A small protein that binds a patch of exposed loops has to solve two chemical problems at once. It must cover the greasy side chains, and it must compensate the nearby charged and polar groups for the water they lose. The site here, on a putative peptidoglycan-associated lipoprotein from Fokinia, was such a mixed surface, and the binder was a helical miniprotein of 89 residues. All structures were computed, and every effect on binding described here came from a calculation rather than an experiment.

The target sequence: MLKKLFIFGVAALSLTACAGCKTEVPTLEDAAALTSSDGELAQALLKSHANIVYFDFDKYSLDAADKQKLDQVSDLLKKYPKASVVIEGHTDSIGTEKYNIGLGERRANSIKQYLTSKGGISSERLTIVSYGNSVPVADNSTPEGRAQNRRGVVNNK

The starting binder: QRRRLERELRRARREFQRAYREYLRLKYAAEGSEDEPEPMEGLDEASYEALMEYLEIEAKKEAPEEVRRARRRAARKARRVRRILRRLR

The two are predicted to dock like this:
């Protein structure tokens, strides 16, 4: 109930778990728990290079390469069973903002459905969000940049 | 005159949407994908420019002839929409 719970506004509730601890400063055990599950998952996701999948234009289903990446993500989620993730859907700039919010939602949902149905991950651990075209990471004026923007991202919550 | 161009634009947009959706359906079927493209509405001139660029890049890739034909048809329809949009400015 640790760093995450404190960050999420439930700071007072876990103090009884530290039965011998009477301070607001977490014990070493509490500090380790605050950083262990979510922090370790975050590091593992980044090191895997599997936390980002890419989509062709106007596509939202997963290809074989995406599925191979998401199998790795699934294994990591099983290794850190208390951690939760946000699945972000992103698009390039082609189309209206409204259309691209919907496409981003479909991309994120495709990832979530794969992780639940094939990966066996509880849906409660997987929150989806669509950014549509509002958060580019590359130049939308070039085809290469647009390809980099058409992505789904699994981030640690 | 403006009314005539606006009616032509609505028709050209519908024709493009049909041609573009058919192209994507054929392309993704040839790739073994299950995607069903959604209609794109309200595209501005910059979006049509980007779509035409995308279709030109796709023209350089190997594809079955029916996919290539559908791509060329979609590109022609996109160019027509762009020309009408420019005349409405």
């Amino acid at each position: 109930m640790l760093k995450k719970l404190f960050i999420f506004g439930v700071a007072a509730l876990s103090l009884t778990a530290c039965a011998g601890c009477k301070t607001e400063v977490p014990t070493l055990e509490d500090a380790a728990a605050l950083t262990s599950s979510d922090g370790e998952l975050a590091q593992a996701l980044l090191k895997s290079h599997a936390n980002i999948v890419y989509f062709d234009f106007d596509k939202y289903s997963l290809d074989a390469a995406d599925k191979q990446k998401l199998d790795q993500v699934s294994d990591l989620l099983k290794k850190y069973p208390k951690a939760s993730v946000v699945i972000e859907g992103h698009t390039d700039s082609i189309g209206t903002e409204k259309y691209n919010i919907g496409l981003g939602e479909r991309r994120a949902n495709s990832i979530k459905q794969y992780l639940t149905s094939k990966g066996g991950i509880s849906s409660e651990r997987l929150t989806i969000v669509s950014y549509g075209n509002s958060v580019p990471v590359a130049d939308n004026s070039t085809p290469e940049g647009r390809a980099q923007n058409r992505r789904g991202v699994v981030n640690n919550k | 005159q403006r009314r005539r161009l606006e009616r032509e634009l609505r028709r050209a947009r519908r024709e493009f949407q049909r041609a573009y959706r058919e192209y994507l359906r054929l392309k993704y079927a040839a790739e073994g994908s299950e995607d069903e493209p959604e209609p794109m509405e309200g595209l501005d001139e910059a979006s049509y420019e980007a779509l035409m660029e995308y279709l030109e890049i796709e023209a350089k890739k190997e594809a079955p002839e029916e996919v290539r034909r559908a791509r060329r048809r979609a590109a022609r329809k996109a160019r027509r929409v762009r020309r009408i949009l420019r005349r409405l400015r």

In the starting model, the binder's first helix lay against the target loop containing F57, D58 and K59. A binder loop ran past the target's Y60, S61, Y99 and R106, and the second helix reached the target's F57, I94, P143 and R146. Each trial applied one or more replacements to the running best and was compared with it.

The first trial, Y28D+E38W, was predicted to impair binding severely. The binder's Y28, in the first helix, had hydrogen-bonded to the backbone of target F57 and rested against K59, while E38, in the loop, had leaned on target R106. No reliable bound arrangement emerged for the variant, and the damage could not be assigned to either replacement.

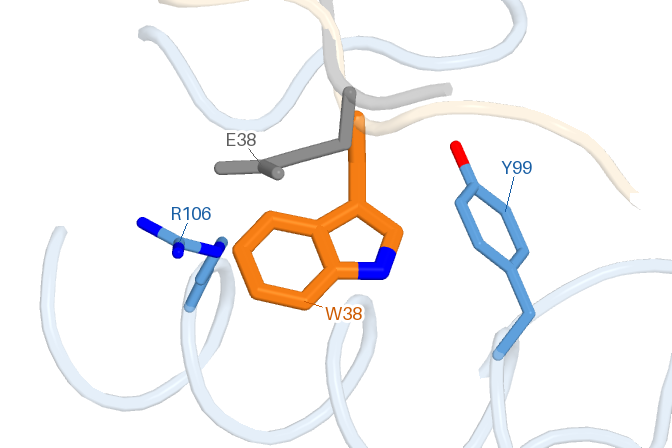
E38W near target Y99 and R106, with the old side chain in gray, the new one in orange and target residues in blue. Here and below, any dashes link polar atoms that lie close in one sampled model; the text goes by what most predictions agree on, which may be fewer bonds.

Y28W, in trial 2, was predicted to be tolerated. Tryptophan gave up the hydrogen bond to the target backbone but lay against D58 and K59, and the binder's E31 gained a salt bridge to K59. A broad aromatic face may therefore have mattered more here than that particular hydrogen bond. With no clear gain, tyrosine stayed.

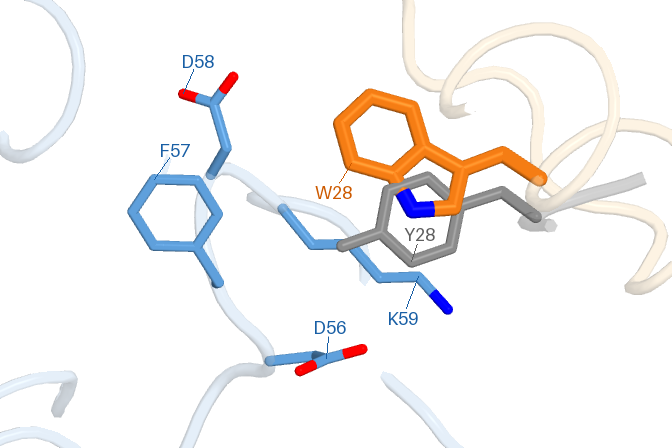
Y28W beside target D56, F57, D58 and K59.

With Y28A+E36I in trial 3, the modelled interface deteriorated sharply, leaving no trustworthy pose. Alanine removed the ring that had covered target K59, whereas the binder's loop residue E36 had only grazed target Y60. Loss of the ring was the more obvious suspect, though the pair did not isolate it.

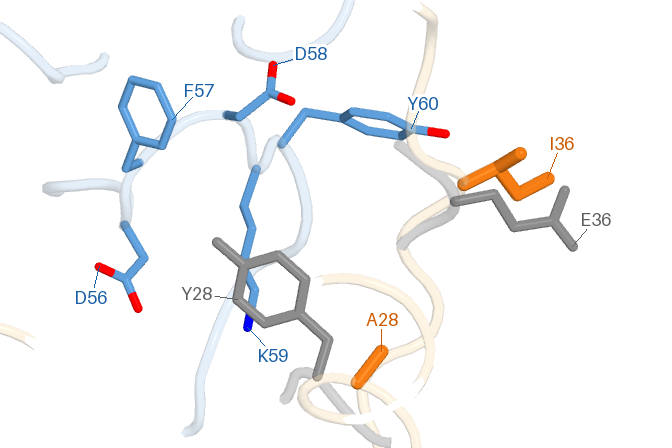
Y28A+E36I with the target stretch from D56 to Y60.

Trial 4 introduced A50G+Y54E in the second helix and was predicted to improve binding. The binder's Y54 had packed against target F57. Glutamate kept that contact and added salt bridges to target R146 and R150, despite lying near the acidic D92. Its methylene groups could plausibly rest on the ring while its carboxylate met the arginines. Glycine at binder position 50 loosened the contact with target I94, and the binder shifted, losing Y28's hydrogen bond to the F57 backbone. The new salt bridges were a likely source of the gain, but both replacements were carried forward together as the running best.

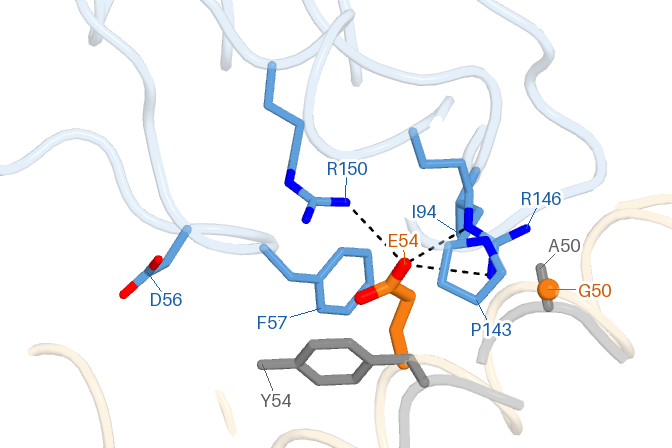
A50G+Y54E among target F57, I94, R146 and R150.

E38P was predicted to be damaging in trial 5. In the running best, the binder's E38 now lay against target Y99. Proline kept that contact and also touched D58, but the binder's Y20 and K27 lost their hydrogen bonds to target D58 and the F57 backbone. Proline restricts the backbone, so it may have reshaped the loop at the first helix's expense.

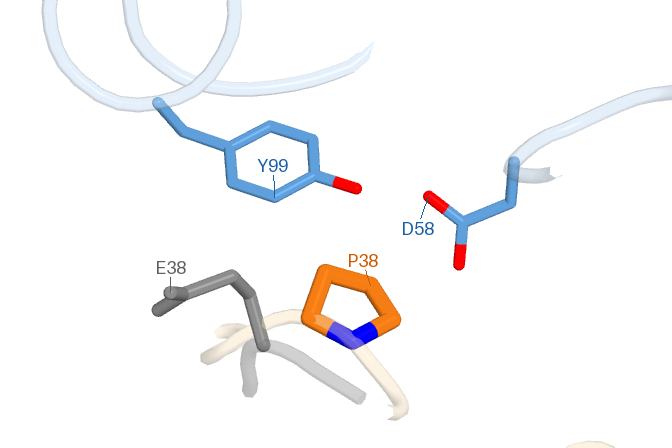
E38P near target D58 and Y99, with the old binder laid onto the new pose.

In trial 6, Y28R+E38P was predicted to impair binding. Arginine traded the tyrosine's packing on target Y60 for a salt bridge to D58 and a hydrogen bond to Y99, but it also approached the positive R106. The binder's M40 lost its packing on target G95 and Y99. The new polar contacts did not rescue the design containing proline.

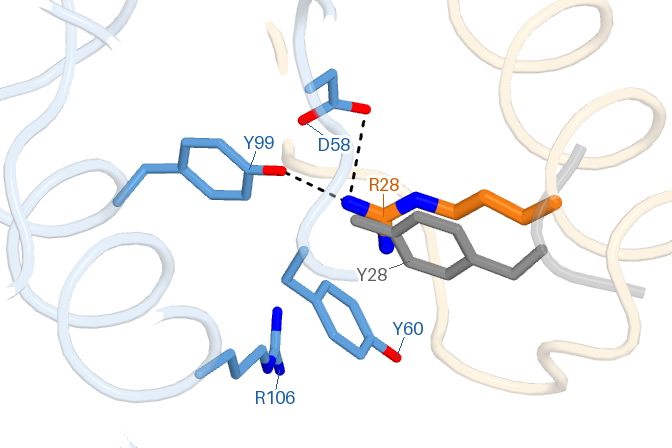
Y28R amid target D58, Y60, Y99 and R106.

The modelled interface deteriorated drastically with E54A in trial 7, and the binder could no longer be placed with confidence. Alanine could neither pair with target R146 and R150 nor offer much surface to F57. This single replacement marked binder position 54 as a likely anchor.

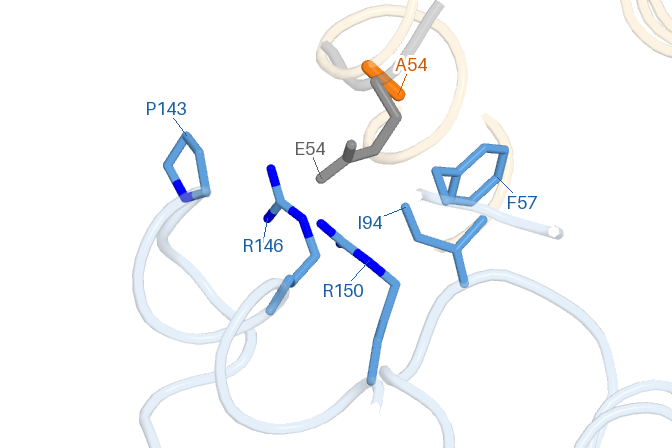
E54A facing target F57, R146 and R150.

Trial 8, E31Q, left predicted binding about the same. The binder's E31, in the first helix, had packed against target K59, and glutamine only brushed it. The charge at this position seemed dispensable, but removing it brought no benefit, so glutamate was retained.

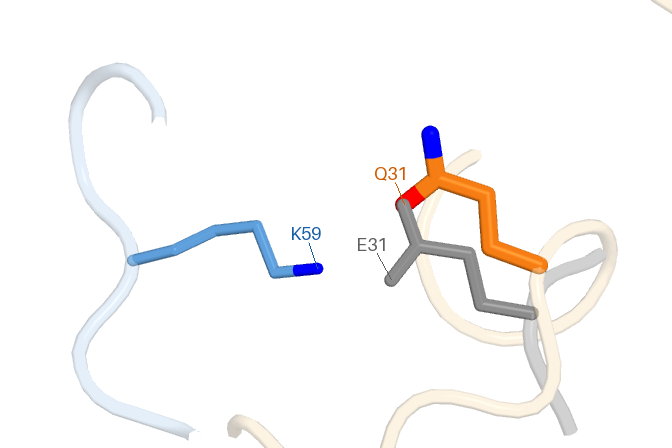
E31Q beside target K59, with the old binder superimposed on the new pose.

For E38P+P39I, in trial 9, the prediction was weaker binding. Binder position 39 made only glancing contact with target Y99 as either proline or isoleucine. P38 again touched target D58 and Y99, and the hydrogen bonds from the binder's Y20 and K27 again disappeared. Moving the proline one place along the loop thus looked much like simply adding one.

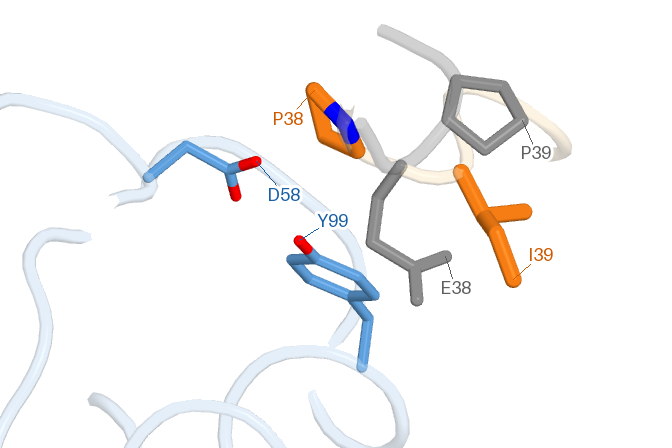
E38P+P39I near target D58 and Y99, with the old binder laid onto the new pose.

Trial 10 combined E38P+R73E and was predicted to be damaging. Binder position 73, in the third helix, had no lasting contact with the target in either form. The pose shifted, the same first-helix hydrogen bonds were lost, and the binder's L24 came off target D58. The proline was the likelier cause, given its effect alone.

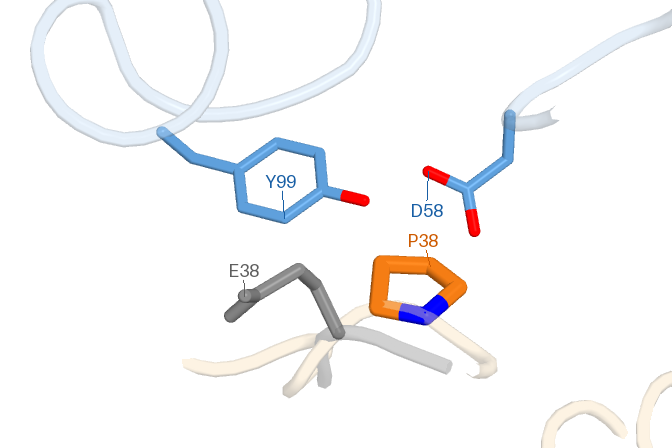
E38P with target D58 and Y99, the old binder overlaid on the new pose.

L51R, in trial 11, was predicted to impair binding greatly. The binder's L51, in the second helix, had nestled against target F57 and I94, and with arginine no dependable complex was found. Pressing a charged group against these nonpolar side chains probably cost too much in lost hydration.

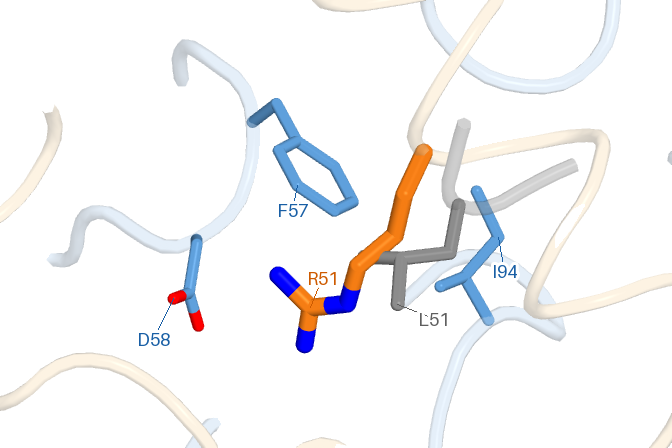
L51R next to target F57, D58 and I94.

With E53W+E54Y in trial 12, the modelled interface deteriorated so far that no credible pose remained. The binder's E53 had formed a salt bridge with target R146, and E54 had paired with both R146 and R150. Tyrosine at 54 had been workable in the starting design, but there E53 and A50 were present. Removing both carboxylates probably left the arginines without partners, although the added bulk could also have contributed.

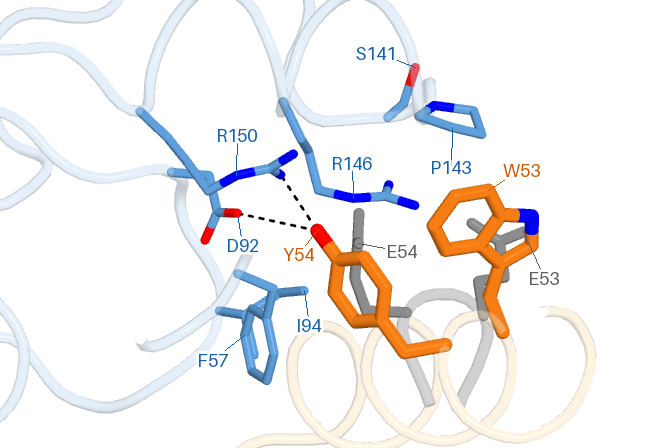
E53W+E54Y opposite target F57, R146 and R150.

Trial 13, E36H, was predicted to improve binding substantially. The binder's E36 had made no consistent contact in the running best, whereas H36 hydrogen-bonded through its backbone to target Y60. The binder's Y28 moved from Y60 to K59, and D35 also packed against K59. Because the new bond used the backbone, the contacts did not explain why histidine helped so much. It may have favored a better loop shape or eased repulsion within an acidic loop. This design became the running best.

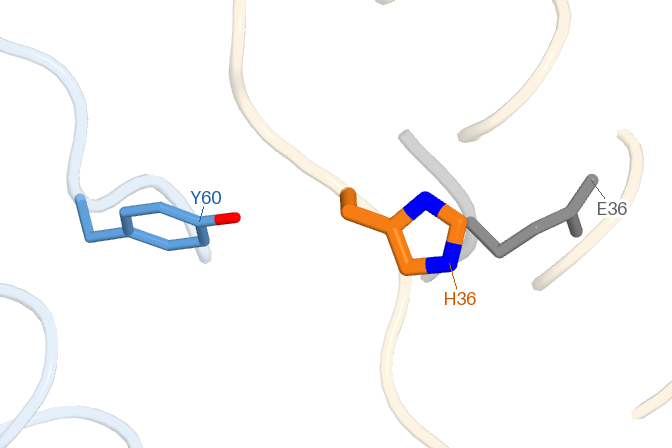
E36H beside target Y60, with the old binder laid onto the new pose.

L51Y was predicted to be highly damaging in trial 14. Leucine had been packing on target F57, and tyrosine touched both F57 and I94, yet the binder's D35 lost its packing and salt bridge with target K59. The larger, more rigid side chain may have disturbed how the binder sat. Together with the arginine result, this suggested a preference for a compact nonpolar residue.

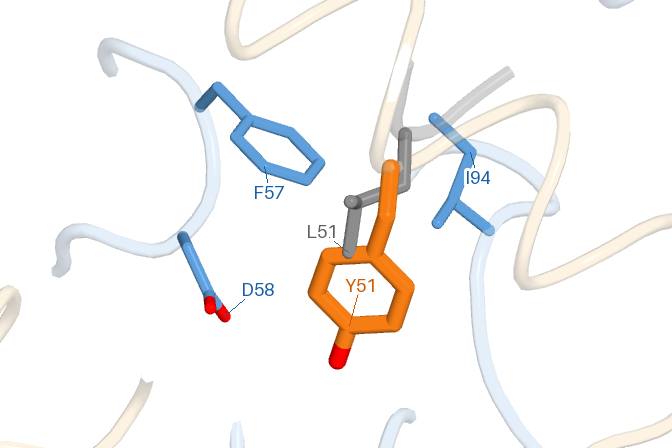
L51Y against target F57 and I94, with D58 nearby.

Reversing a charge with E54R, in trial 15, made the modelled interface deteriorate markedly. Arginine still packed on target F57 and found a salt bridge to D56, but it forfeited the bridges to R146 and R150 and put a positive charge near R150. The binder's Y20 and Y28 also lost their hydrogen bonds to target D58. Pairing with the aspartate was apparently a poor substitute for pairing with the arginines.

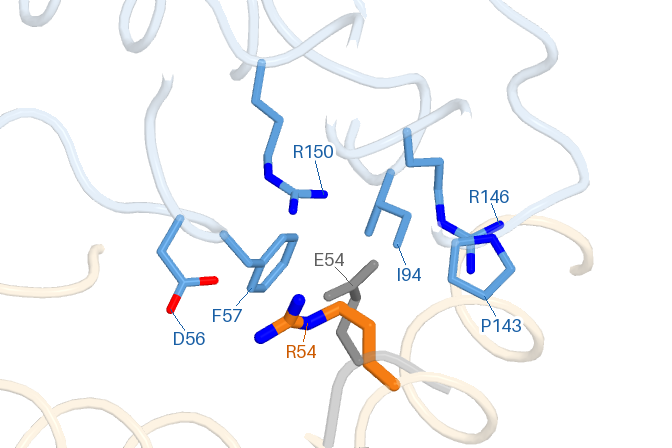
E54R among target D56, F57, R146 and R150.

In trial 16, D35Y+E54Y was predicted to impair binding severely, with no convincing bound pose. The binder's D35 had tied its loop to the target through a salt bridge to K59 and hydrogen bonds to S61 and the backbone of Y60 and S61. Tyrosine was unlikely to reproduce that network, but the salt bridges from binder E54 went at the same time, so their shares of the loss remained unknown.

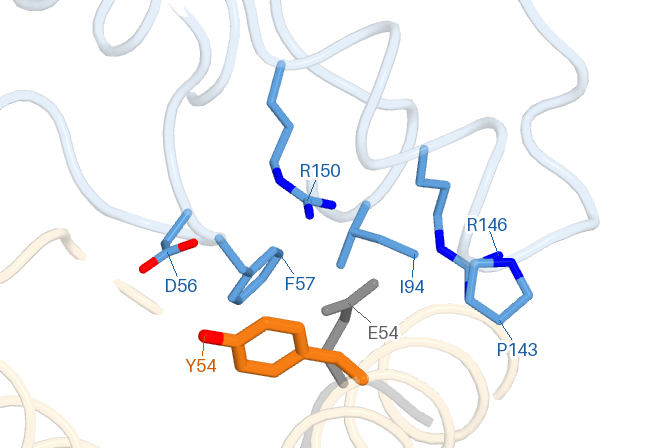
E54Y near target F57, R146 and R150.

S33N+E54D, in trial 17, was predicted to be very damaging. In the binder loop, asparagine turned the serine's faint contacts into packing on target K59 and a hydrogen bond to S61. Aspartate at binder position 54 kept the salt bridge to target R146 but no longer reached R150 or F57. Being a methylene shorter than glutamate was a plausible handicap, though an effect of S33N could not be excluded.

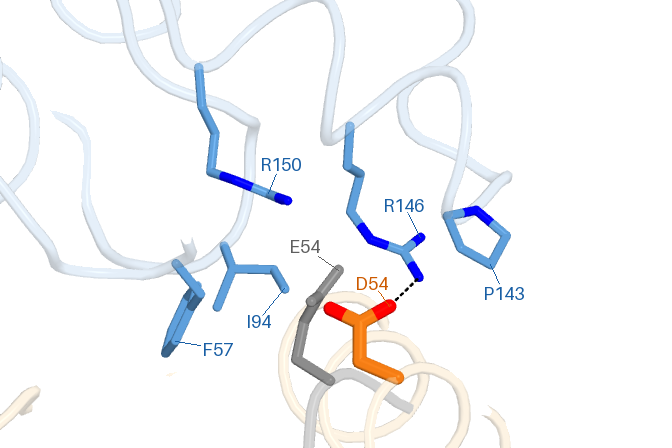
E54D with target F57, R146 and R150.

The best design overall came from trial 13 and carried E36H+A50G+Y54E. It had a confidently modelled interface and was predicted to bind far better than the starting design.

Its sequence: QRRRLERELRRARREFQRAYREYLRLKYAAEGSEDHPEPMEGLDEASYEGLMEELEIEAKKEAPEEVRRARRRAARKARRVRRILRRLR

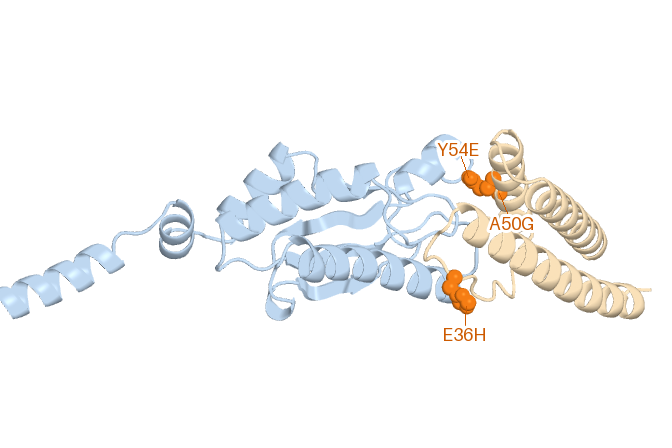
The final complex, with the target in pale blue, the binder in pale orange and the side chains that differ from the start as orange spheres.

For this target, the predictions favored a binder that covered F57 while supplying acidic partners to R146 and R150. Glutamate at binder position 54 did both, supported by E53 on R146, and a compact hydrophobic leucine at 51 completed the packing on F57. Along the target's D58 to S61 loop, the models favored histidine at binder position 36 and accepted either tyrosine or tryptophan at 28. D35 supplied a polar network there, although it was never tested alone, and position 31 tolerated a neutral amide. The predictions argued against alanine or arginine at 54, arginine or tyrosine at 51, and proline at 38. Small side chains at 28 and aspartate or a return to tyrosine at 54 also fared badly in the models, but only in combination with other replacements.